The target was a bacterial protein annotated as containing the N-terminal domain of bacteriophage lambda replication protein O. Its site spanned helices and adjoining loops, with both charged and nonpolar side chains. The binder was an antibody Fv, numbered sequentially along VH and VL. All structures and binding effects described here were computed, not measured.

Target sequence: MDKLRILKEFERLAFGDTLETDEIRLYLLLLAYCREAKGGEITYRTVKDALGEGFSPARFKQACLRLSSNNLIKVVSPPLNRITVGDFSLVYRIFPYAKKQR

Starting Fv: VH: EVQLQESGPGLVQPSQSLSITCTVSGFSLTSFAVHWVRQSPGKGLEWLGVIQIGGGTNYNAAFISRLSISKDNSKSQVFFKMNSLQTNDTAIYFCVRFGDKYSTDAYWGQGTLVTVSA VL: DVLMTQTPLSLPVSLGDQASISCRSSQTLQSFDGNNYLEWYLQKPGQSPKLLIYKASNRASGVPDRFSGSGSGTDFTLKISRVEAADLGVYYCFQSFFGPATFGGGTKLEIK

Predicted structure:
């Protein structure tokens, strides 16, 4: 999956308004760390370093839930209800804003 | 003045497809997403899906297998198509511009009644 | 999906009474920006829904100040301080903070 295509479609979504700053920033970060625009792995430490100290595990969890509920990512691990404190690695898949397959 | 107006068939037979056109005025489809909502006696108000400013779509999972939304920005028209209708799909269908962080007001079309009857 | 539970289902009032309608969500609608992304709509018979309240407590354009919204997180209330005939109809709470967007079951405000 082409990262430029995903980014281009996401730019249009950012003007479409269902997502807030946390979701936009996280999605762009996940896109930068994904392999061939399919999925990836990123430590929470890396997320916090990139997005700032104010990007707590609770904010991360809400952003992941909102991205996932809009079919923009799939969290492979850890289960989001298990995110509490400490460092962890997010394993994820990432999607463009979906068109139905034909 | 922001307006949305649905145009649909009224009566549909079971297993047939439904096509509704939403014509918008007072805003550009390149600046605002358009959503679809239906209202039925059995399930009340249900959100069906959205077409975003860039043409990307997202659908309610309950409808994703039979729903398609598309648009023509130059004609200010959004197209709603739903396949395999059954009697419980009888509802008033609306196109809606919900509020967002840039414009907080919401605008609904007048709705079009679709009756699915054998 | 986020479940939106409204109470009561039907609310009979006399004109001039105060009315209070409750909405509870199965997930918090409070963003870390401090806002609660909860809307209230009024639908009069034969009409489309009209926005009354956005972000839990802000009145939409043209909505009289006798309408007030409050609450946070998962519990929200709409109050009408002096019910007028124009206020009769069905009230819905609505969220789009999580996909898919979901509505409450509605509360019918009607004259006793």
């Amino acid at each position: 999956m082409d990262k430029l295509r995903i980014l281009k479609e996401f730019e249009r979504l950012a003007f479409g308004d269902t997502l807030e700053t946390d979701e936009i920033r996280l999605y762009l970060l996940l896109l930068a760390y994904c392999r061939e625009a399919k999925g990836g792995e990123i430590t929470y430490r890396t997320v916090k370093d990139a997005l700032g100290e104010g990007f707590s595990p609770a904010r991360f969890k809400q952003a992941c839930l909102r991205l996932s509920s809009n079919n923009l990512i799939k969290v492979v691990s850890p289960p989001l209800n298990r995110i509490t404190v400490g460092d962890f690695s997010l394993v994820y898949r990432i999607f463009p804003y979906a068109k139905k397959q034909r | 003045e922001v307006q949305l107006q649905e145009s649909g068939p009224g009566l549909v037979q079971p297993s047939q497809s439904l096509s509704i056109t939403c014509t918008v005025s007072g805003f550009s489809l390149t600046s605002f997403a358009v959503h679809w909502v239906r209202q039925s006696p059995g399930k009340g108000l249900e959100w069906l899906g959205v077409i975003q400013i860039g043409g990307g779509t997202n659908y309610n999972a309950a409808f994703i297998s039979r729903l398609s939304i598309s648009k023509d920005n130059s004609k200010s028209q959004v197209f709603f198509k739903m396949n395999s209708l059954q009697t419980n799909d009888t509802a008033i269908y609306f196109c809606v511009r919900f509020g967002d962080k840039y414009s907080t007001d919401a605008y609904w079309g007048q709705g079009t009644l679709v009756t699915v009857s054998a | 999906d986020v479940l939106m539970t409204q109470t009561p289902l039907s609310l009979p009032v006399s004109l001039g009474d105060q009315a209070s309608i409750s909405c509870r969500s199965s997930q918090t609608l409070q963003s870390f920006d401090g806002n609660n992304y909860l809307e209230w709509y009024l639908q009069k018979p034969g009409q489309s829904p009209k926005l009354l309240i956005y972000k839990a407590s802000n009145r939409a354009s043209g909505v009289p100040d006798r309408f007030s919204g409050s609450g946070s997180g998962t519990d929200f209330t709409l109050k009408i301080s002096r019910v007028e005939a124009a206020d009769l109809g069905v009230y819905y709470c609505f969220q789009s903070f999580f996909g898919p967007a979901t509505f409450g079951g509605g509360t019918k405000l009607e004259i006793k």

Initially, VL CDR-L1 and CDR-L3 lay against target residues between Ala58 and Ser69, while VH reached target Arg12, Asp17, Asn71 and Lys100. Each step modified the baseline, the best design up to that point.

Step 1 introduced VH Ile53Lys + VL Phe32His. Ile53, in CDR-H2, had rested on target Arg12, and Phe32, in CDR-L1, on Ala58, Arg59 and Gln62. The variant was predicted to bind more tightly and became the baseline. Lys53 lay against target Phe15 and hydrogen-bonded to its backbone, His32 retained the Arg59 contact, and the VH Gly55 backbone bonded to Arg12. The added hydrogen bonds may have helped, although neither mutation was tested alone.

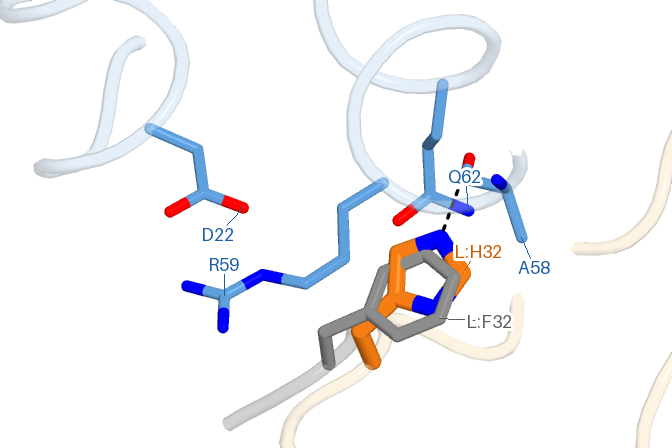
VL Phe32His near target Ala58, Arg59 and Gln62, with the old side chain gray, the new one orange and target residues blue. These views use one predicted model apiece and draw its polar contacts as dashes; some don't hold up in repeat predictions, and the text doesn't count them.

Step 2 combined VH Asp100Arg + VL Asp33Asn + VL Phe97Asp. The aspartates had sat near like charges, target Asp17 and Glu20 respectively. Phe97, in CDR-L3, had packed against target Gln62 and Arg66, its backbone bonded to Arg66. Predicted binding was much weaker, and no reliable pose emerged. Losing the aromatic ring may have outweighed any relief of charge repulsion.

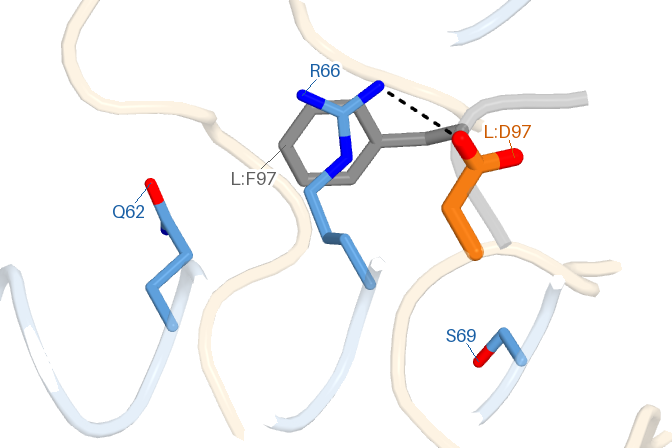
VL Phe97Asp with target Gln62, Arg66 and Ser69.

In step 3, VH Lys53Pro + VH Asp100Gln + VL Gly99Leu altered the lysine bonded to target Phe15, the aspartate against Asp17 and a CDR-L3 glycine whose backbone bonded to Ser69. The combination was expected to reduce affinity. Gln100 still touched Asp17, and Leu99 kept the backbone bond while adding contact with Ser69 and Asn70. Pro53 remained on Phe15 but could not donate a hydrogen bond, a plausible source of the loss.

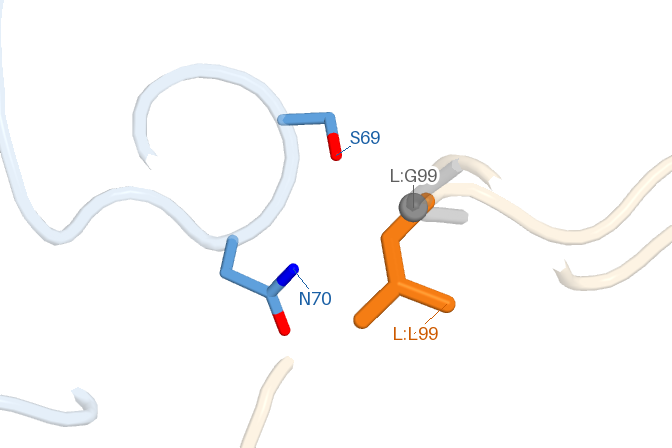
VL Gly99Leu beside target Ser69 and Asn70.

Step 4 tested VH Gly99Ala + VL Asp33Ser + VL Phe97Asp. This CDR-H3 glycine had grazed target Asp17, while Asp33 lay near Glu20 and Phe97 covered Gln62 and Arg66. The design was predicted to bind far more weakly, and its placement was uncertain. The parallel with step 2 suggested that a carboxylate could not replace the Phe97 ring, even beside an arginine, though both steps also changed Asp33.

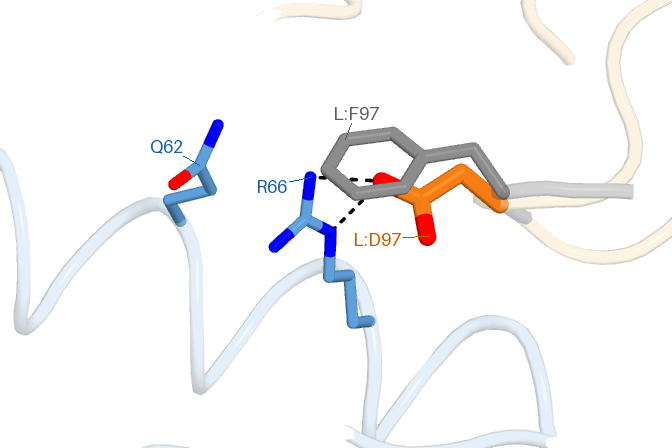
VL Phe97Asp next to target Gln62 and Arg66.

Step 5 comprised VH Gln52Leu + VH Thr57Leu + VL Tyr37Lys. In CDR-H2, Gln52 had contacted target Leu13, and Thr57 had brushed Leu13, Tyr97 and Ala98. Tyr37, in CDR-L1, had hydrogen-bonded to Glu20. These mutations were expected to enhance affinity and were carried forward.

The pose shifted: Leu52 settled on target Phe15, Leu57 lightly touched Phe15 and Gln101, and Lys37 formed a salt bridge with Glu20. VH Lys53 left Phe15 to lie on Ala14 and pair with Asp17. The VH Gly55 bond to Arg12 gave way to a backbone-to-backbone bond between VH Gly56 and target Leu13. Complementing two acidic residues while covering an aromatic ring probably accounted for the gain.

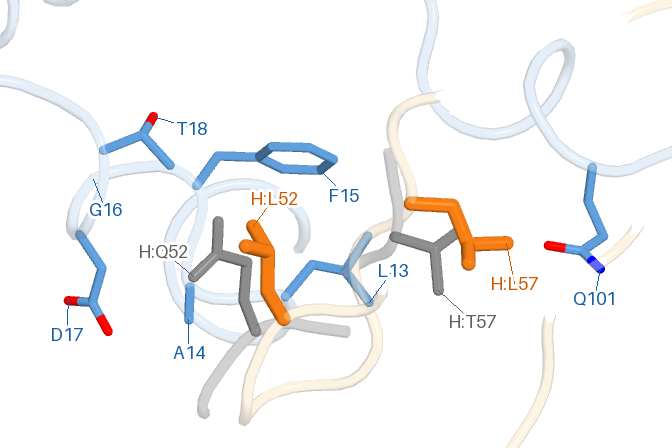
VH Gln52Leu + Thr57Leu with target Leu13 through Thr18 and Gln101.

Step 6 applied VH Gly55Ser + VH Tyr59Gln. Both CDR-H2 residues had made only marginal contact, Gly55 with target Leu13 and Tyr59 with Asn71, Lys100 and Gln101. Much weaker binding was predicted. Ser55 had no stable partner and Gln59 only skimmed Lys100. VH Leu52 lost Phe15 and Gly56 lost its Leu13 bond, suggesting that the loop's shape had been disturbed.

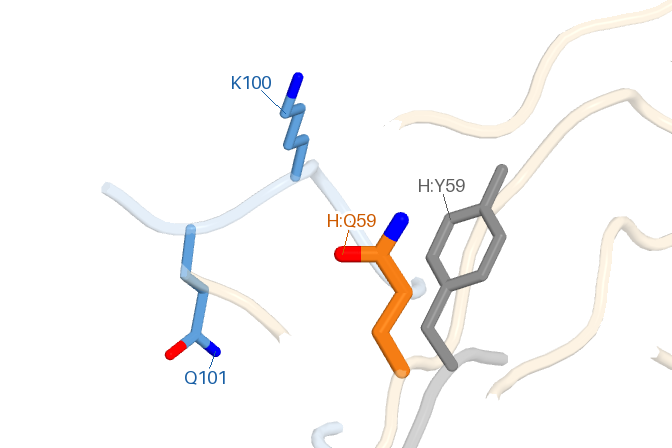
VH Tyr59Gln near target Lys100 and Gln101.

Step 7 brought together VH Gly54Gln + VL His32Ser + VL Phe98Val. Gly54 had lain lightly against target Arg12, Leu13 and Ala14, His32 against Arg59, and Phe98, in CDR-L3, against Leu65 and Arg66. The set was expected to reduce affinity sharply and gave no dependable pose. Replacing two rings with small side chains may have removed too much packing surface.

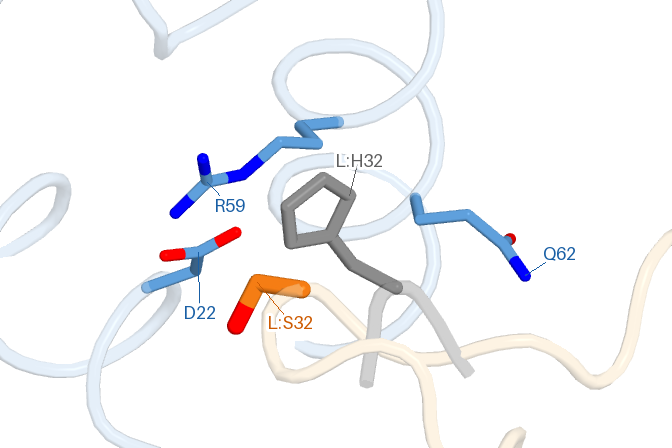
VL His32Ser with target Asp22, Arg59 and Gln62.

In step 8, VH Gly54Glu + VL Phe98Leu again changed the glycine beside target Arg12 to Ala14 and the ring on Leu65 and Arg66. This variant was predicted to bind far more weakly, with no trustworthy placement. Leucine may have been a poor substitute for the flat ring, but an acid near target Glu11 and Asp17 could also have been responsible.

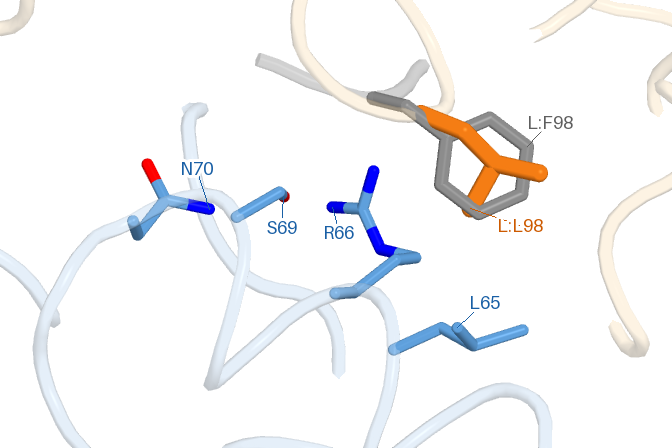
VL Phe98Leu among target Leu65, Arg66, Ser69 and Asn70.

Step 9 consisted of VH Leu52Phe + VH Gly54Asp + VH Lys101Pro. Leu52 had rested on target Phe15, Gly54 had skirted Arg12 to Ala14, and Lys101, in CDR-H3, had brushed Gly16, Asp17 and Leu19. Expected affinity fell substantially. Phe52 moved to target Tyr97, Asp54 made only slight contacts, and Pro101 lay on Asp17. The VH Lys53 salt bridge and Gly56 backbone bond disappeared, and VH Asp100 approached Asp17. Exchanging attraction for repulsion there probably contributed.

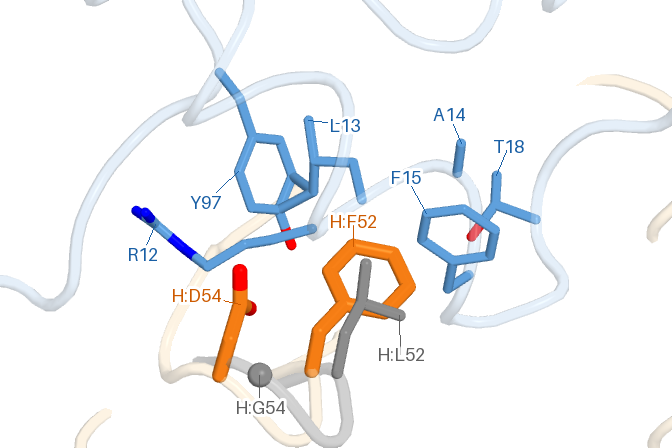
VH Leu52Phe + Gly54Asp with target Arg12 to Phe15, Thr18 and Tyr97.

Step 10 paired VH Leu52Trp + VH Gly56Arg, replacing the leucine on target Phe15 and the glycine bonded to Leu13. The pair was predicted to bind much more weakly. Trp52 lay on target Asp17 and Thr18, while Arg56 bonded to the backbone of Asn70 and Asn71 and touched Leu72 and Tyr97. VH Asn58 lost its bond to Asn71. The new contacts apparently did not compensate for those surrendered.

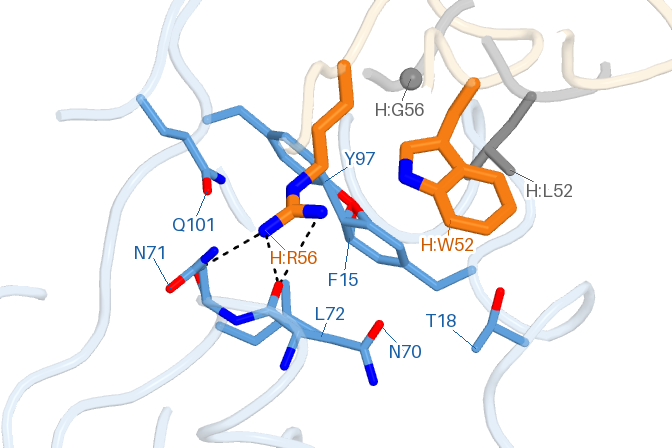
VH Leu52Trp + Gly56Arg with target Phe15, Thr18, Asn70 to Leu72, Tyr97 and Gln101.

Step 11 examined VH Gly54Arg + VL Ser31Asn. Gly54 had been in loose contact with target Arg12 to Ala14, and Ser31, in CDR-L1, with Glu20 and Gln62. Predicted affinity was essentially unchanged, so the baseline stood. Arg54 formed a salt bridge with target Glu11 and covered Phe15, and Asn31 bonded to Glu20. However, VH Leu52 moved from Phe15 to Leu13 and Lys53 lost Asp17, so gains and losses seemingly cancelled. Position 54 could evidently accommodate a large side chain.

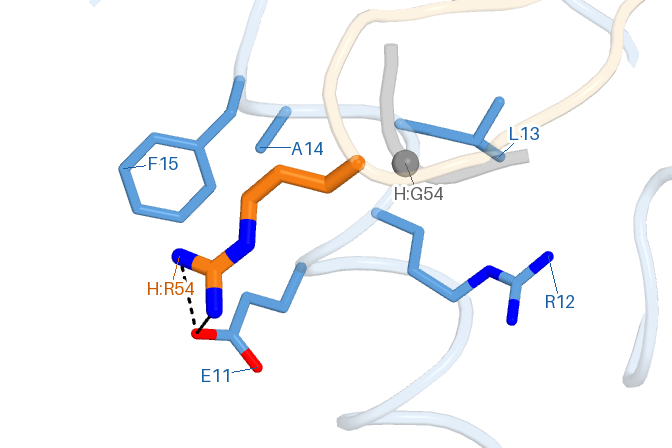
VH Gly54Arg beside target Glu11 through Phe15.

Step 12 used VH Leu52Gly + VH Gly56Arg, at the positions contacting target Phe15 and Leu13. A large reduction in affinity was expected. Gly52 made no lasting contact, Arg56 reached the target Asn70 backbone and Tyr97, and the VH Lys53 salt bridge was lost. Together with step 10, this implicated Arg56, although both variants also lacked Leu52.

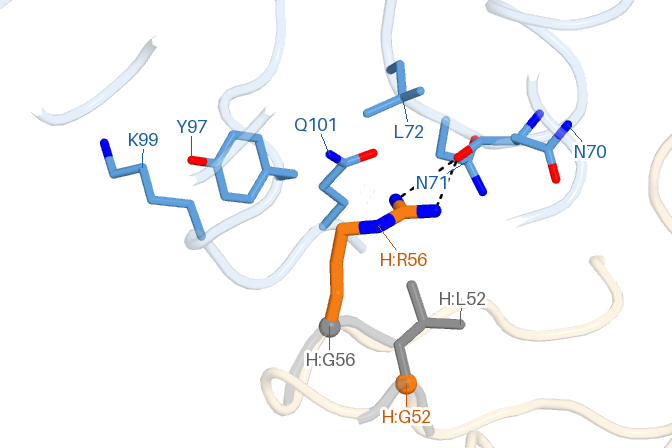
VH Leu52Gly + Gly56Arg near target Asn70 to Leu72, Tyr97, Lys99 and Gln101, with the old binder superimposed on the new pose.

Step 13 introduced VH Thr104Asp + VL Gly99Tyr. Thr104, in CDR-H3, had no consistent target contact, and Gly99 had bonded to target Ser69 through its backbone. The variant was predicted to bind more tightly and replaced the baseline. Tyr99 preserved that bond and packed against Thr18, Ser69 and Asn70, whereas Asp104 stayed clear of the target. VH Lys53 also gained packing on Asp17, and VH Asn58 traded a hydrogen bond to Asn70 for packing. The tyrosine, spanning two target segments, was the likelier contributor, though it was not isolated.

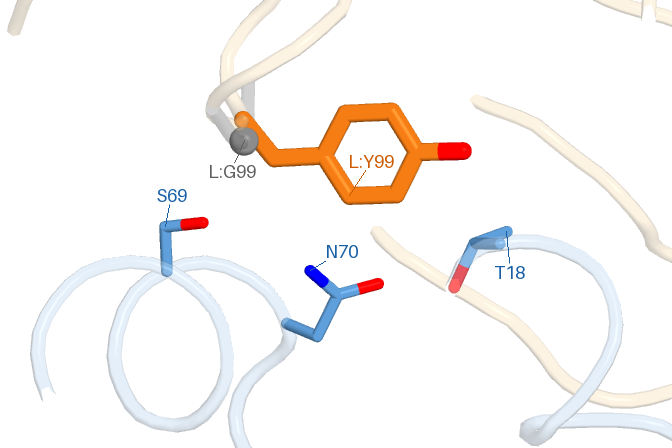
VL Gly99Tyr with target Thr18, Ser69 and Asn70.

In step 14, VH Asp100Ser + VL Asp33Lys replaced an aspartate that no longer held a target contact and another near target Glu20. No appreciable change in affinity was expected, and neither mutation was kept. Ser100 remained unengaged, and Lys33 only grazed Glu20 and Thr21, forming no salt bridge. VH Leu52 lost Thr18 and framework VH Ile64 lost Gln101, perhaps offsetting the reduced repulsion.

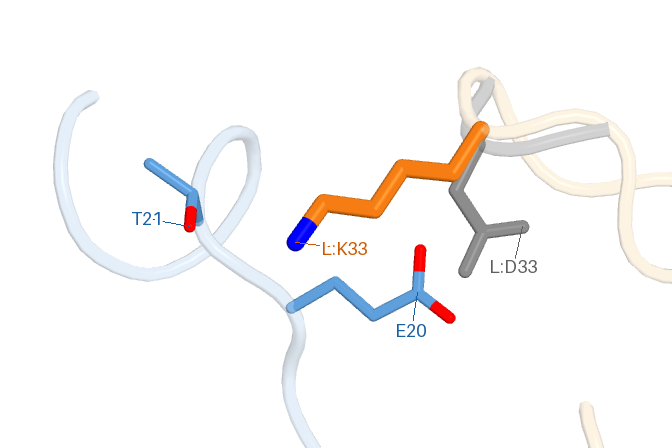
VL Asp33Lys near target Glu20 and Thr21.

Step 15 combined VH Asp100Ser + VL Thr28Leu + VL Ser96Thr. Of the original residues, only Thr28, in CDR-L1, reached the target, lightly touching Gln62. The design was predicted to bind about as tightly as the baseline, which was retained. Contacts were unchanged, consistent with these positions being peripheral.

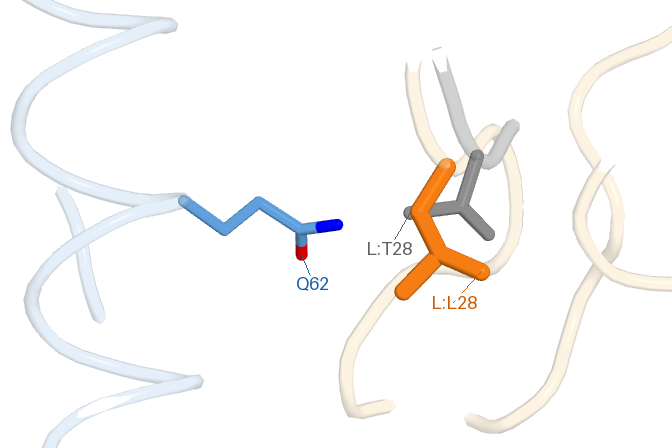
VL Thr28Leu beside target Gln62.

Step 16 tested VH Gly99Arg + VH Asp100Ser, at CDR-H3 positions lacking steady target contact. Expected affinity again stayed level, and the mutations were not adopted. Neither new residue engaged the target. VH Lys101 exchanged its bond to the target Leu19 backbone for a salt bridge with Asp17, VH Asn58 regained a bond to Asn70, and Leu52 lost Thr18, apparently an even trade.

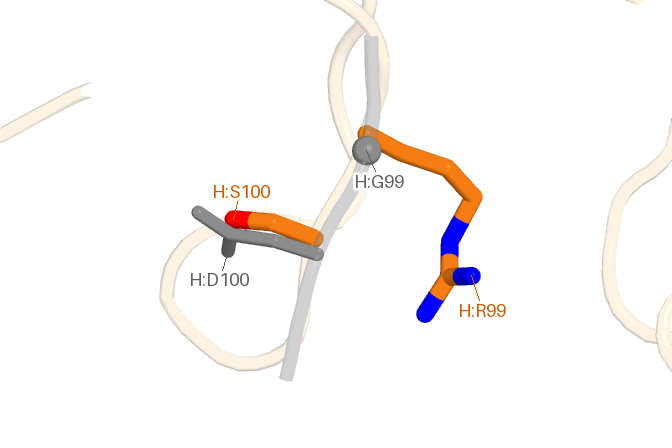
VH Gly99Arg + Asp100Ser, with no target residue close enough to be drawn.

The best design came from step 13 and carried VH Gln52Leu + Ile53Lys + Thr57Leu + Thr104Asp and VL Phe32His + Tyr37Lys + Gly99Tyr. It was predicted to bind far more tightly than the starting Fv, with a confidently modelled interface.

Final Fv: VH: EVQLQESGPGLVQPSQSLSITCTVSGFSLTSFAVHWVRQSPGKGLEWLGVILKGGGLNYNAAFISRLSISKDNSKSQVFFKMNSLQTNDTAIYFCVRFGDKYSDDAYWGQGTLVTVSA VL: DVLMTQTPLSLPVSLGDQASISCRSSQTLQSHDGNNKLEWYLQKPGQSPKLLIYKASNRASGVPDRFSGSGSGTDFTLKISRVEAADLGVYYCFQSFFYPATFGGGTKLEIK

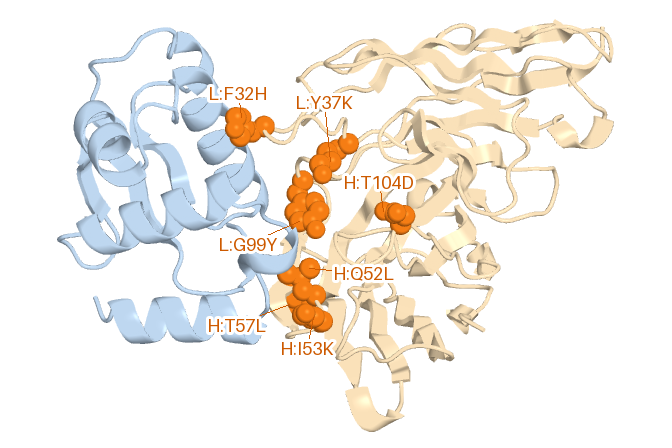
The final complex, with the target pale blue, the binder pale orange and side chains differing from the start shown as orange spheres.

Overall, the predictions favored lysines facing the target's acidic stretch: VH Lys53 and Lys101 at Asp17, and VL Lys37 at Glu20. In CDR-H2, they favored a medium-sized aliphatic residue at position 52 against Phe15 and Thr18, with Gly56 bonded to the Leu13 backbone. In VL, rings were preferred: His32 packed and hydrogen-bonded to Arg59, Phe97 and Phe98 covered Gln62, Leu65 and Arg66, and Tyr99 spanned Thr18, Ser69 and Asn70.

The changes to avoid, each inferred from combined mutations, were loss of the VL Phe97 or Phe98 ring, resizing of VH Leu52, proline at VH 53, acids at VH 54, and side chains at VH 55 or 56. Removing or reversing negative charge at VH 100 or VL 33 brought no predicted benefit. Positive charge appeared useful where it formed a salt bridge without displacing existing contacts.